The target was a regulatory protein of the TetR family from Tenacibaculum.

Target sequence: MTDKQQRILEVALQLFAKEGYNSVTTAKIAKEACVSEGLIFKHFKNKEGLLEAIKQLLKEKLDKIGEELLLIKDPKLILKRAIEIIFEIDKEDYDCWKLQYQLKMDPNFNAFENKKPFIHLLTGVFEKLGYEDPSQEAFLFYYINDTTFLQLLEGNISDKEGYKQFLFKKYKLI

Starting binder sequence: MTVKEFKEAVREFLEENPELREAMREQFKDPDLVHSPVIDAIVEEAQEYVKKKGGDWDAAIVGYALHKAIEDSQ

A model of the two together, with the target as the first chain:
């Protein structure tokens, strides 16, 4: 990917995250990225093509997280790591994850989520840990983790370390 | 076996067993269904396939990879 292609993607991602996909035009992206609209068309065809390129970047980030969890054999450590990851997100990635949330909330975007894969993995984890209803525990953990991540992105958790430790205690990980 | 090799083996399993791939896709029409006798049986088959390729991967991880492969092919 060229430097100009990367700049277009970064600017588009920021604008989509801050203003919403539907309200952002290629003209605005071109202006903010200091390129012509023709260059955006050349590389991405249109706004939809630009979104698909961004969705692929988001998928790569999600897949990398999943691969990290696959390397862990200890079921308690899988849960602990899944919690830790949402508290470790770099601020430079906040727009990226805010956009991911917007995309997954509207089925028309067909966003990559990895929900079923993670719940299947987590069911096996809760089975190994001896929980009575591993499938329901996996769904619960997924939604707690997902909602906590949203609240972190929105700035609604003032004591991040305290809340992380609360989750560790809730799941008996410390 | 590396994670890359494992993921490739799971993809190969699905390509070699299109009837199982389609059975799994049918199960996926229920947005809340993650486990079923059909899904669990396919996970066991994939686990054996991976084992024959030199991998000894836990069923939960194989199930993760199968679900992922089906979702990525949509």
């Amino acid at each position: 990917m060229t430097d100009k292609q990367q700049r277009i993607l970064e600017v588009a991602l920021q604008l989509f995250a801050k203003e919403g996909y539907n309200s952002v035009t290629t003209a605005k992206i071109a202006k903010e990225a200091c390129v012509s609209e023709g260059l955006i068309f050349k590389h991405f065809k249109n706004k939809e093509g630009l979104l698909e390129a961004i969705k692929q970047l988001l998928k790569e980030k999600l897949d990398k997280i999943g691969e990290e969890l696959l390397l862990i054999k200890d079921p308690k450590l899988i849960l602990k790591r899944a919690i830790e990851i949402i508290f470790e997100i770099d601020k430079e990635d906040y727009d990226c994850w805010k956009l991911q949330y917007q995309l997954k909330m509207d089925p028309n975007f067909n966003a990559f989520e990895n929900k079923k894969p993670f719940i299947h993995l987590l069911t096996g984890v809760f089975e190994k840990l001896g929980y009575e209803d591993p499938s329901q525990e996996a769904f619960l953990f997924y939604y707690i983790n997902d909602t906590t991540f949203l609240q972190l992105l929105e700035g609604n958790i003032s004591d991040k370390e305290g809340y992380k430790q609360f989750l560790f205690k809730k799941y008996k990980l410390i | 076996m590396t994670v890359k090799e494992f993921k490739e083996a799971v993809r190969e399993f699905l390509e070699e067993n299109p009837e199982l791939r389609e059975a799994m896709r049918e199960q996926f029409k229920d947005p809340d269904l993650v486990h079923s006798p059909v899904i669990d049986a396919i996970v066991e088959e994939a686990q054996e396939y991976v084992k024959k390729k030199g991998g000894d991967w836990d069923a939960a991880i194989v199930g993760y990879a199968l679900h992922k492969a089906i979702e990525d092919s949509q």

All structures and binding outcomes described here were computed, and none should be taken as an experimental measurement.

## Mutant 1: H67N

The binder's His67, in helix 4, lay against the target's Lys116, Pro117 and His120. With H67N, predicted affinity increased, and this mutant became the incumbent, the design on which further replacements were made.

Asn67 kept the packing on Lys116 and Pro117 but left His120. The backbones of binder Gln27 and Phe28 gained hydrogen bonds to target Lys116, while binder Glu71 shifted from target Pro117 to Phe112 and binder Ala60 eased off target Leu121. The smaller side chain may have let the binder settle more closely around Lys116.

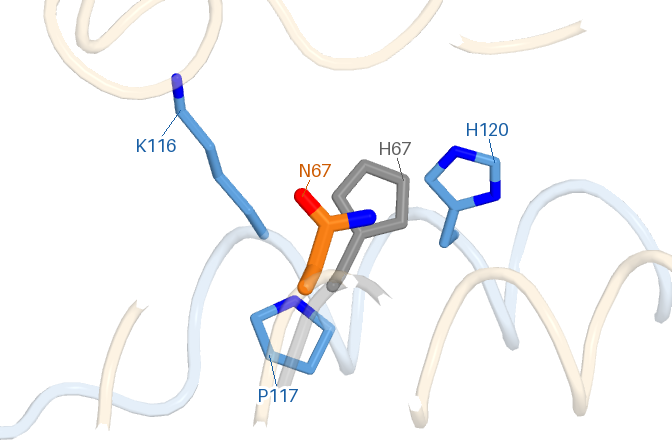
H67N beside target Lys116, Pro117 and His120, with the old side chain in gray, the new one in orange and target residues in blue. The close-ups each come from a single predicted structure, whose polar contacts are dashed; some don't hold up in repeat predictions, and the text doesn't count them.

## Mutant 2: I39Q+A60Y

I39Q+A60Y replaced binder Ile39, in helix 3, which grazed target His120, and binder Ala60, in helix 4, which lightly touched target His120, Leu121 and Gly124. The mutant ranked far worse than the incumbent.

Gln39 hydrogen-bonded to His120, and Tyr60 spread across target Ile78, Leu121, Gly124, Val125 and Lys128. However, hydrogen bonds from binder His35 to target Thr123 and from binder Glu71 to the target's Glu113 backbone disappeared. The bulky ring may have wedged the helices apart, although Gln39 could share the blame.

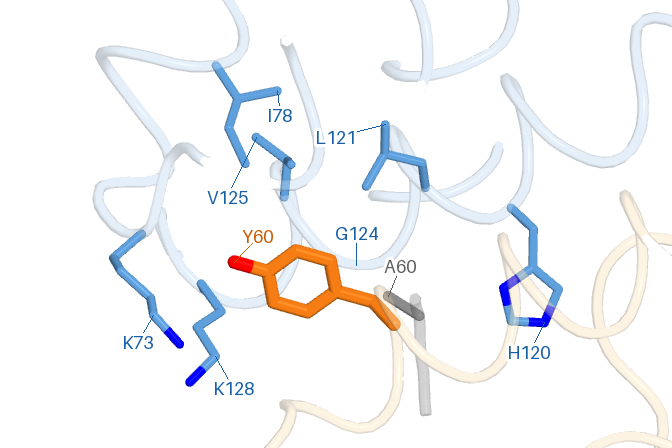
A60Y among target Lys73, Ile78, His120, Leu121, Gly124, Val125 and Lys128.

## Mutant 3: V34A+A60K

The binder's loop residue Val34 nestled against target Ile119, His120 and Phe139, and its backbone hydrogen-bonded to His120. V34A+A60K shortened it and lengthened binder Ala60, which skimmed the same target helix. Predicted affinity decreased sharply.

No reliable bound arrangement emerged. Alanine probably gave up hydrophobic packing, and lysine may have brought bulk and positive charge too near target Lys128, but the two effects could not be separated.

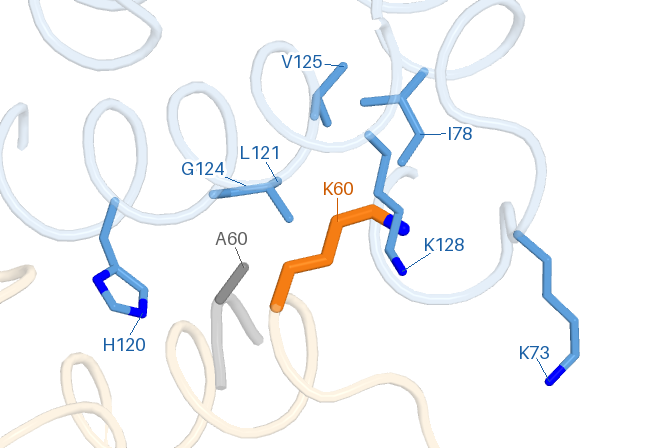
A60K with nearby target residues, including Leu121, Gly124 and Lys128.

## Mutant 4: Y64D

Y64D removed the ring of binder Tyr64, which reached from helix 4 onto target Leu70, Pro117, Phe118 and Leu121. This replacement was predicted to be very harmful.

The binder could no longer be placed on the target with confidence. A nonpolar patch suits a broad aromatic ring, whereas aspartate is short and costly to strip of water, so it probably could neither cover the patch nor tolerate burial there.

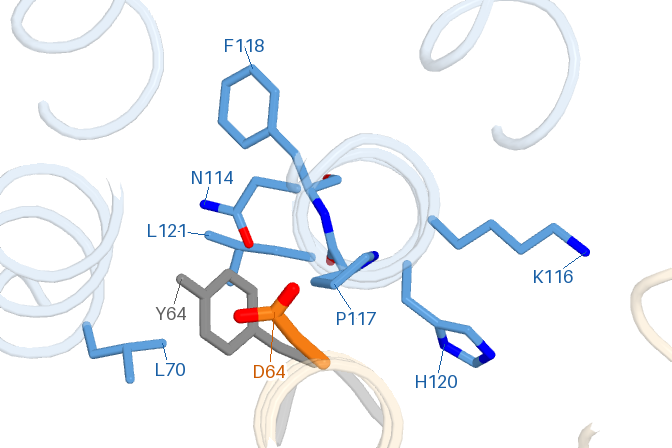
Y64D, laid onto the incumbent's pose, with target residues including Leu70, Pro117, Phe118 and Leu121.

## Mutant 5: A60Y+D72S

A60Y+D72S again changed binder Ala60, opposite target Gly124, along with binder Asp72 in helix 4, which formed a salt bridge with target Lys59 but sat near the like-charged target Asp63. In silico, the pair underperformed the incumbent by a wide margin.

Tyr60 made the same broad contacts as before, and Ser72 only brushed Lys59. Target Lys116 lost its bonds to the backbones of binder Gln27 and Phe28 and took up binder Pro31 instead. Crowding at position 60 and the missing salt bridge were both plausible causes.

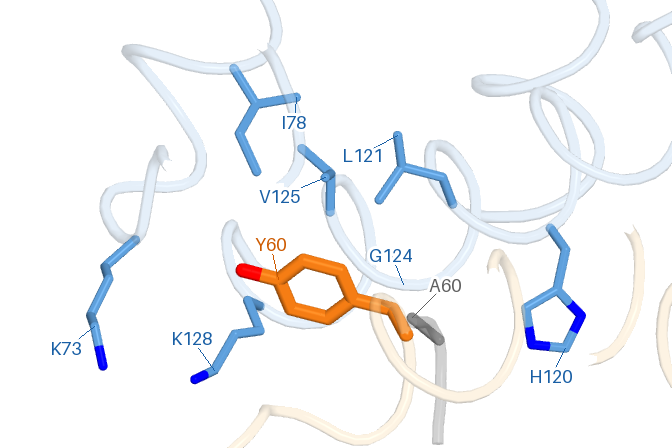
A60Y facing target residues that include Ile78, Leu121, Gly124, Val125 and Lys128.

## Mutant 6: E71W

Binder Glu71, near the end of helix 4, rested on target Phe112 and Glu113 and hydrogen-bonded to the target backbone at Glu113 and Asn114. E71W was predicted to be harmless, ranking about level with the incumbent, which was retained.

Trp71 gave up those hydrogen bonds but lay against Glu113 and Asn114. Binder Asp32 gained a salt bridge with target Lys115, and binder Phe28 reached Asn114 while losing its bond to target Lys116. The gains seemed to offset the losses.

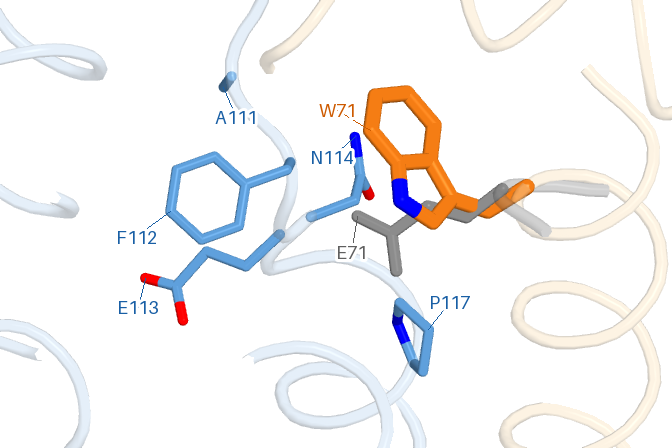
E71W next to target Ala111, Phe112, Glu113, Asn114 and Pro117.

## Mutant 7: E71S

E71S put a short side chain where binder Glu71 had engaged the target loop from Phe112 to Asn114. This mutant ranked worse.

Ser71 made no lasting contact with the target. Read alongside the tryptophan result, this suggested that the position needed to engage the loop, whether by hydrogen bonding or by packing, more than it needed a negative charge.

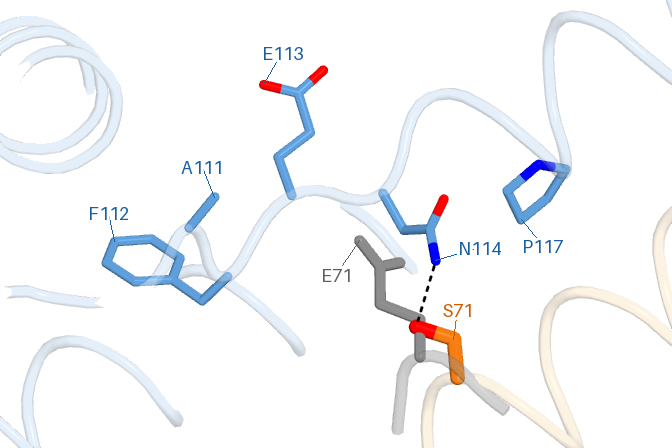
E71S with target Pro117 and the loop from Ala111 to Asn114.

## Mutant 8: L33I+A60V

L33I+A60V altered the binder's loop residue Leu33, whose backbone hydrogen-bonded to target Lys116, and binder Ala60, in glancing contact with target His120, Leu121 and Gly124. A large decrease in predicted affinity followed.

Ile33 kept the backbone bond, and Val60 pressed on Leu121 and Gly124. Yet binder His35 lost its bond to target Thr123, and Lys116 again exchanged binder Gln27 and Phe28 for Pro31. Even valine may have been too large at position 60, though isoleucine's branching close to the backbone could also have strained the loop.

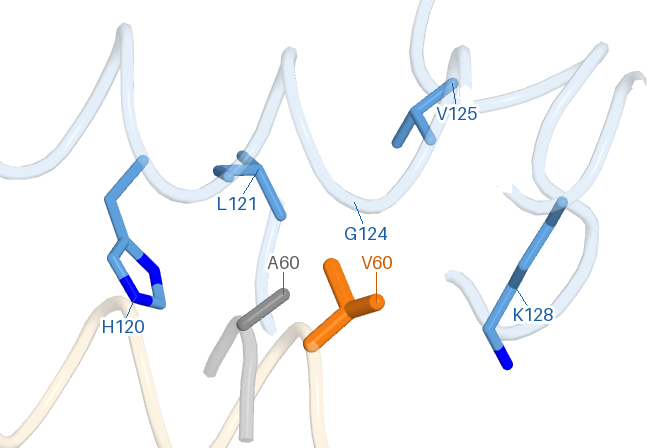
A60V opposite target His120, Leu121, Gly124, Val125 and Lys128.

## Mutant 9: F28M

Binder Phe28, in helix 2, both leaned on target Lys116 and hydrogen-bonded to it through the backbone. The F28M mutant underperformed in silico.

Met28 preserved the bond but not the packing. Binder Gln27 also released Lys116, and binder Glu71 moved onto target Pro117, losing its packing on Phe112 and its bond to Glu113. The rigid ring probably positioned the lysine better than a flexible methionine could.

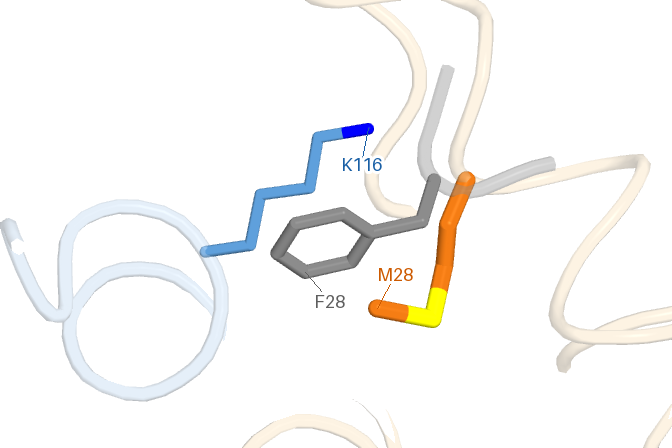
F28M alongside target Lys116.

## Mutant 10: H35S+E71Y

The binder's loop residue His35 sat against target His120 and Thr123 and hydrogen-bonded to the latter. H35S+E71Y replaced it together with binder Glu71, which held the target's Phe112 to Asn114 loop. The combination was predicted to be strongly harmful.

Ser35 scarcely reached His120, and Tyr71 only grazed target Ala111 and Glu113. Binder Gln27 and Asn67 also lost their hold on target Lys116. Loosening both sites at once likely explained the drop, and tyrosine's weak contact suggested that size alone was not enough at position 71.

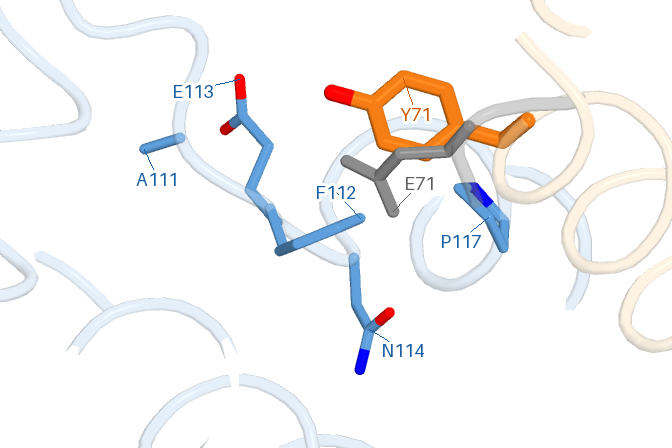
E71Y near target Ala111, Phe112, Glu113, Asn114 and Pro117.

## Mutant 11: F28Q+H35N

F28Q+H35N put amides in place of the binder's Phe28, which touched target Lys116, and its His35, which touched target His120 and Thr123. Against the incumbent, it ranked much worse.

Gln28 still lay on Lys116 but lacked the backbone bond, and Asn35 made only faint contact with Thr123. Binder Gln27 and Asn67 disengaged from Lys116, and binder Glu71 from target Phe112. Renewed packing of binder Ala60 on target Leu121 apparently could not make up for these losses.

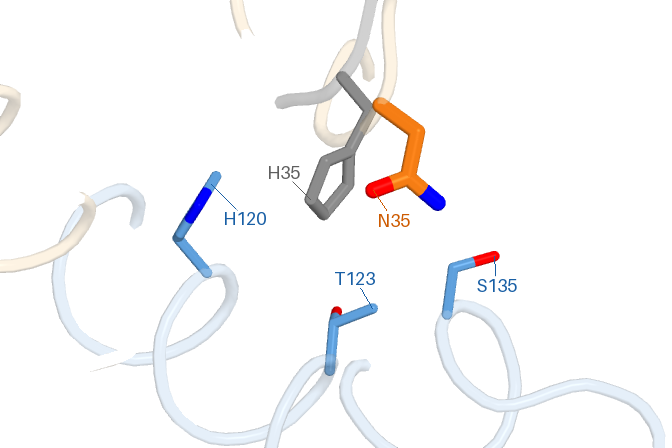
H35N with target His120, Thr123 and Ser135.

## Mutant 12: F28I+A60K

In F28I+A60K, isoleucine replaced binder Phe28 beside target Lys116, and lysine replaced binder Ala60 across from target Leu121 and Gly124. Predicted affinity decreased steeply.

The modelled complex was too uncertain for its contacts to be read. Either replacement could have been responsible. Every mutant that enlarged Ala60 had fared badly, which pointed to limited room, but each had also carried a second change.

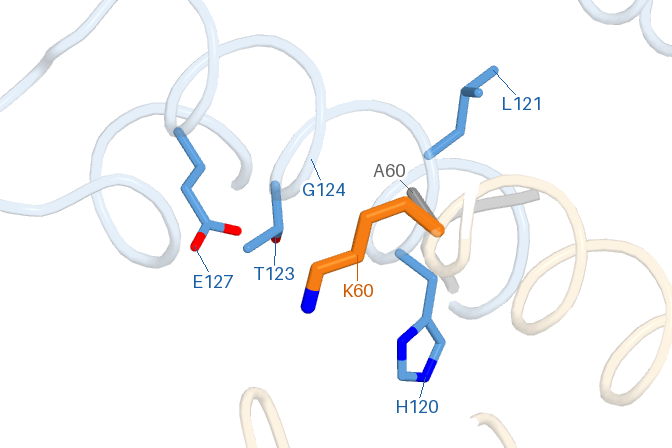
A60K beside target His120, Leu121, Thr123, Gly124 and Glu127.

## Mutant 13: P31F

P31F changed binder Pro31, a loop residue that merely brushed target Lys115 and Lys116. The mutant greatly underperformed in silico.

It yielded no dependable pose, and proline's slight contacts did not explain why. Proline restricts the backbone, so it may have shaped the loop from which binder Asp30 and Leu33 bonded to Lys116. Alternatively, the phenyl ring may not have fitted.

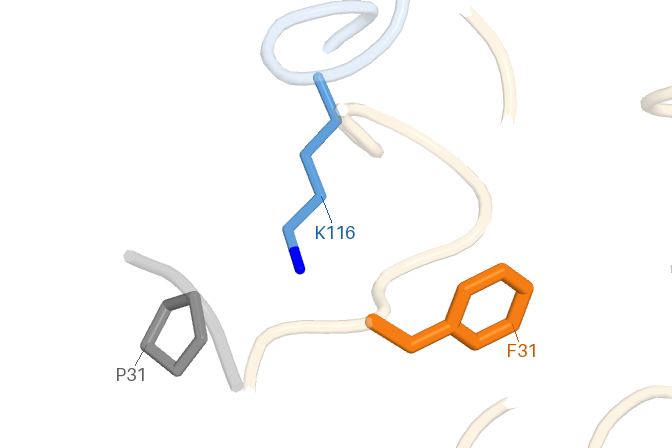
P31F, laid onto the incumbent's pose, next to target Lys116.

## Mutant 14: N67K

N67K placed a long, positive side chain where binder Asn67 met target Lys116 and Pro117. It ranked far below the incumbent.

No binding geometry was predicted with confidence. Repulsion from Lys116 and crowding were both likely, consistent with compact, neutral asparagine having also beaten the larger histidine.

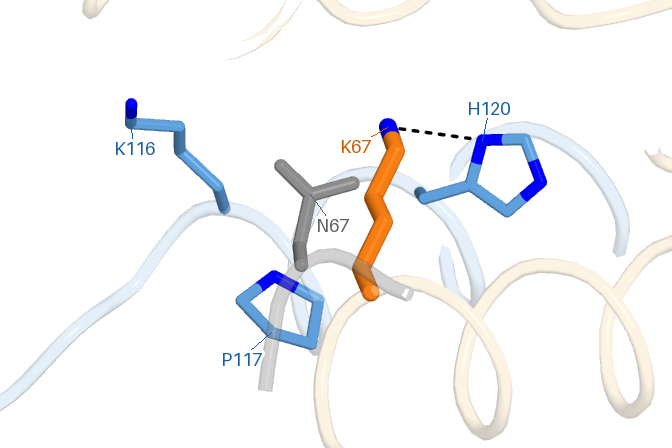
N67K with target Lys116, Pro117 and His120.

## Mutant 15: H35R+E48A

H35R+E48A replaced binder His35, the partner of target His120 and Thr123, and binder Glu48, a helix 3 residue with no persistent target contact. This pair outperformed the incumbent in silico and was carried forward with H67N.

Arg35 traded histidine's contacts for a salt bridge with target Glu127. Binder Val3 and Ala60 gained packing on target Glu67 and Leu121, respectively. Target Lys116 switched from binder Gln27 and Phe28 to Pro31, and binder Glu71 left target Phe112. Arginine offered reach and charge that serine and asparagine lacked, making the salt bridge a likely explanation, although a contribution from E48A could not be excluded.

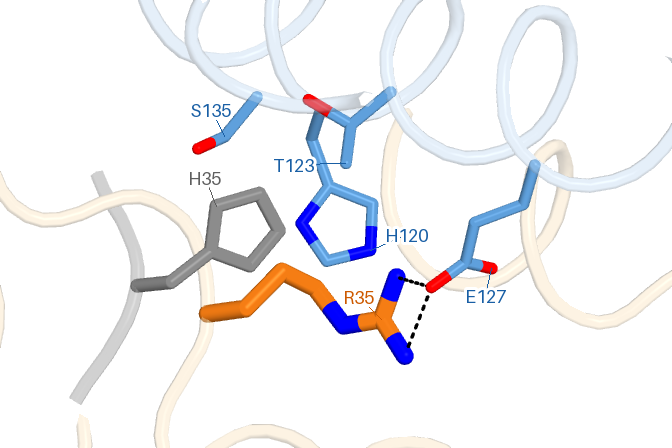
H35R among target His120, Thr123, Glu127 and Ser135.

## Mutant 16: D30Q+Y64L

The binder's loop residue Asp30 bonded through its backbone to target Lys116, while binder Tyr64 covered target Leu70, Pro117, Phe118 and Leu121. Changing both, in D30Q+Y64L, was predicted to be severely harmful.

The mutant found no well-defined position on the target. Together with Y64D, this hinted that the patch needed a broad ring and that a smaller nonpolar group would not do, though D30Q might also have disturbed the loop.

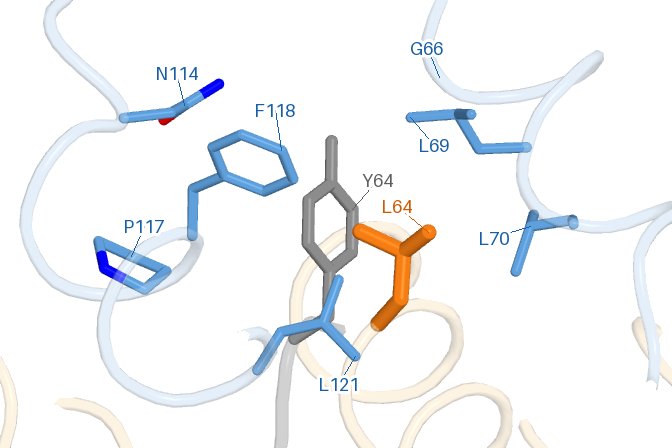
Y64L amid target residues including Gly66, Leu70, Pro117, Phe118 and Leu121.

## Mutant 17: F6L+I61V

F6L+I61V trimmed binder Phe6, in helix 1, which had no steady contact with the target, and binder Ile61, in helix 4, which rested on target Leu70. Predicted affinity increased, and both replacements were kept.

Val61 still touched Leu70, and Leu6 stayed out of the interface. Binder Val3 now reached Leu70 too, and target Lys116 returned from binder Pro31 to the backbones of Gln27 and Phe28, while binder Glu71 lost packing on target Pro117. The smaller side chains may have let the binder's helices settle differently, but neither was tested alone.

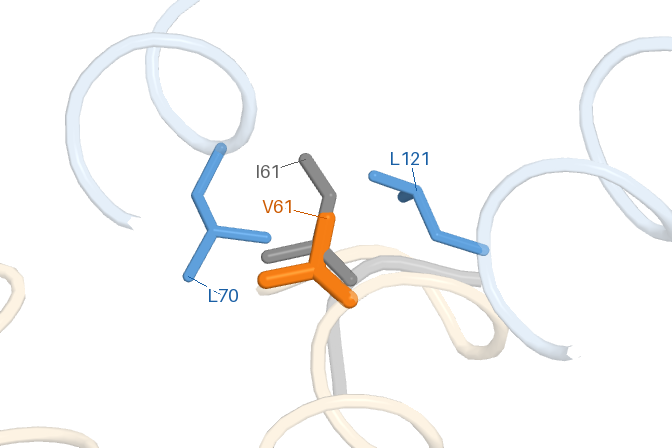
I61V beside target Leu70 and Leu121.

## The final design and what the target favored

The best design was mutant 17, carrying F6L+H35R+E48A+I61V+H67N. It ranked far better than the starting binder, and its interface was predicted with confidence.

Final binder sequence: MTVKELKEAVREFLEENPELREAMREQFKDPDLVRSPVIDAIVEEAQAYVKKKGGDWDAAVVGYALNKAIEDSQ

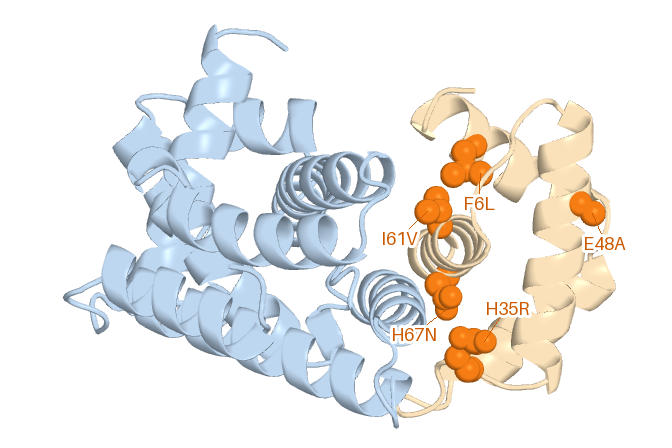
The whole final complex, with the target in pale blue, the binder in pale orange and side chains that differ from the start as orange spheres.

The predictions favored a nonpolar center, with the ring of binder Tyr64 over target Gly66, Leu70, Pro117, Phe118 and Leu121. Binder Val3 and Val61 supported it at Leu70, and binder Val34 covered target Ile119, His120 and Phe139. They also favored enclosing target Lys116 with backbone hydrogen bonds from binder Gln27, Phe28, Asp30 and Leu33, aided by an aromatic ring at binder position 28, proline at 31 and a compact, neutral residue at 67.

At the edges, the favored design paired opposite charges: binder Lys7, Arg35, Asp58, Lys68 and Asp72 met target Glu67, Glu127, Lys128, Asp63 and Lys59, respectively, though no such pair was tested in isolation. Binder position 71 did best with a side chain that engaged the target's Glu113 and Asn114, as glutamate and tryptophan did.

In the binder, the predictions argued against aspartate at 64, lysine at 67, phenylalanine at 31, methionine at 28 and serine at 71. On the weaker evidence of paired replacements, they also discouraged shortening residues 34 and 35 or placing anything larger than alanine at 60, even when the larger side chain added contacts.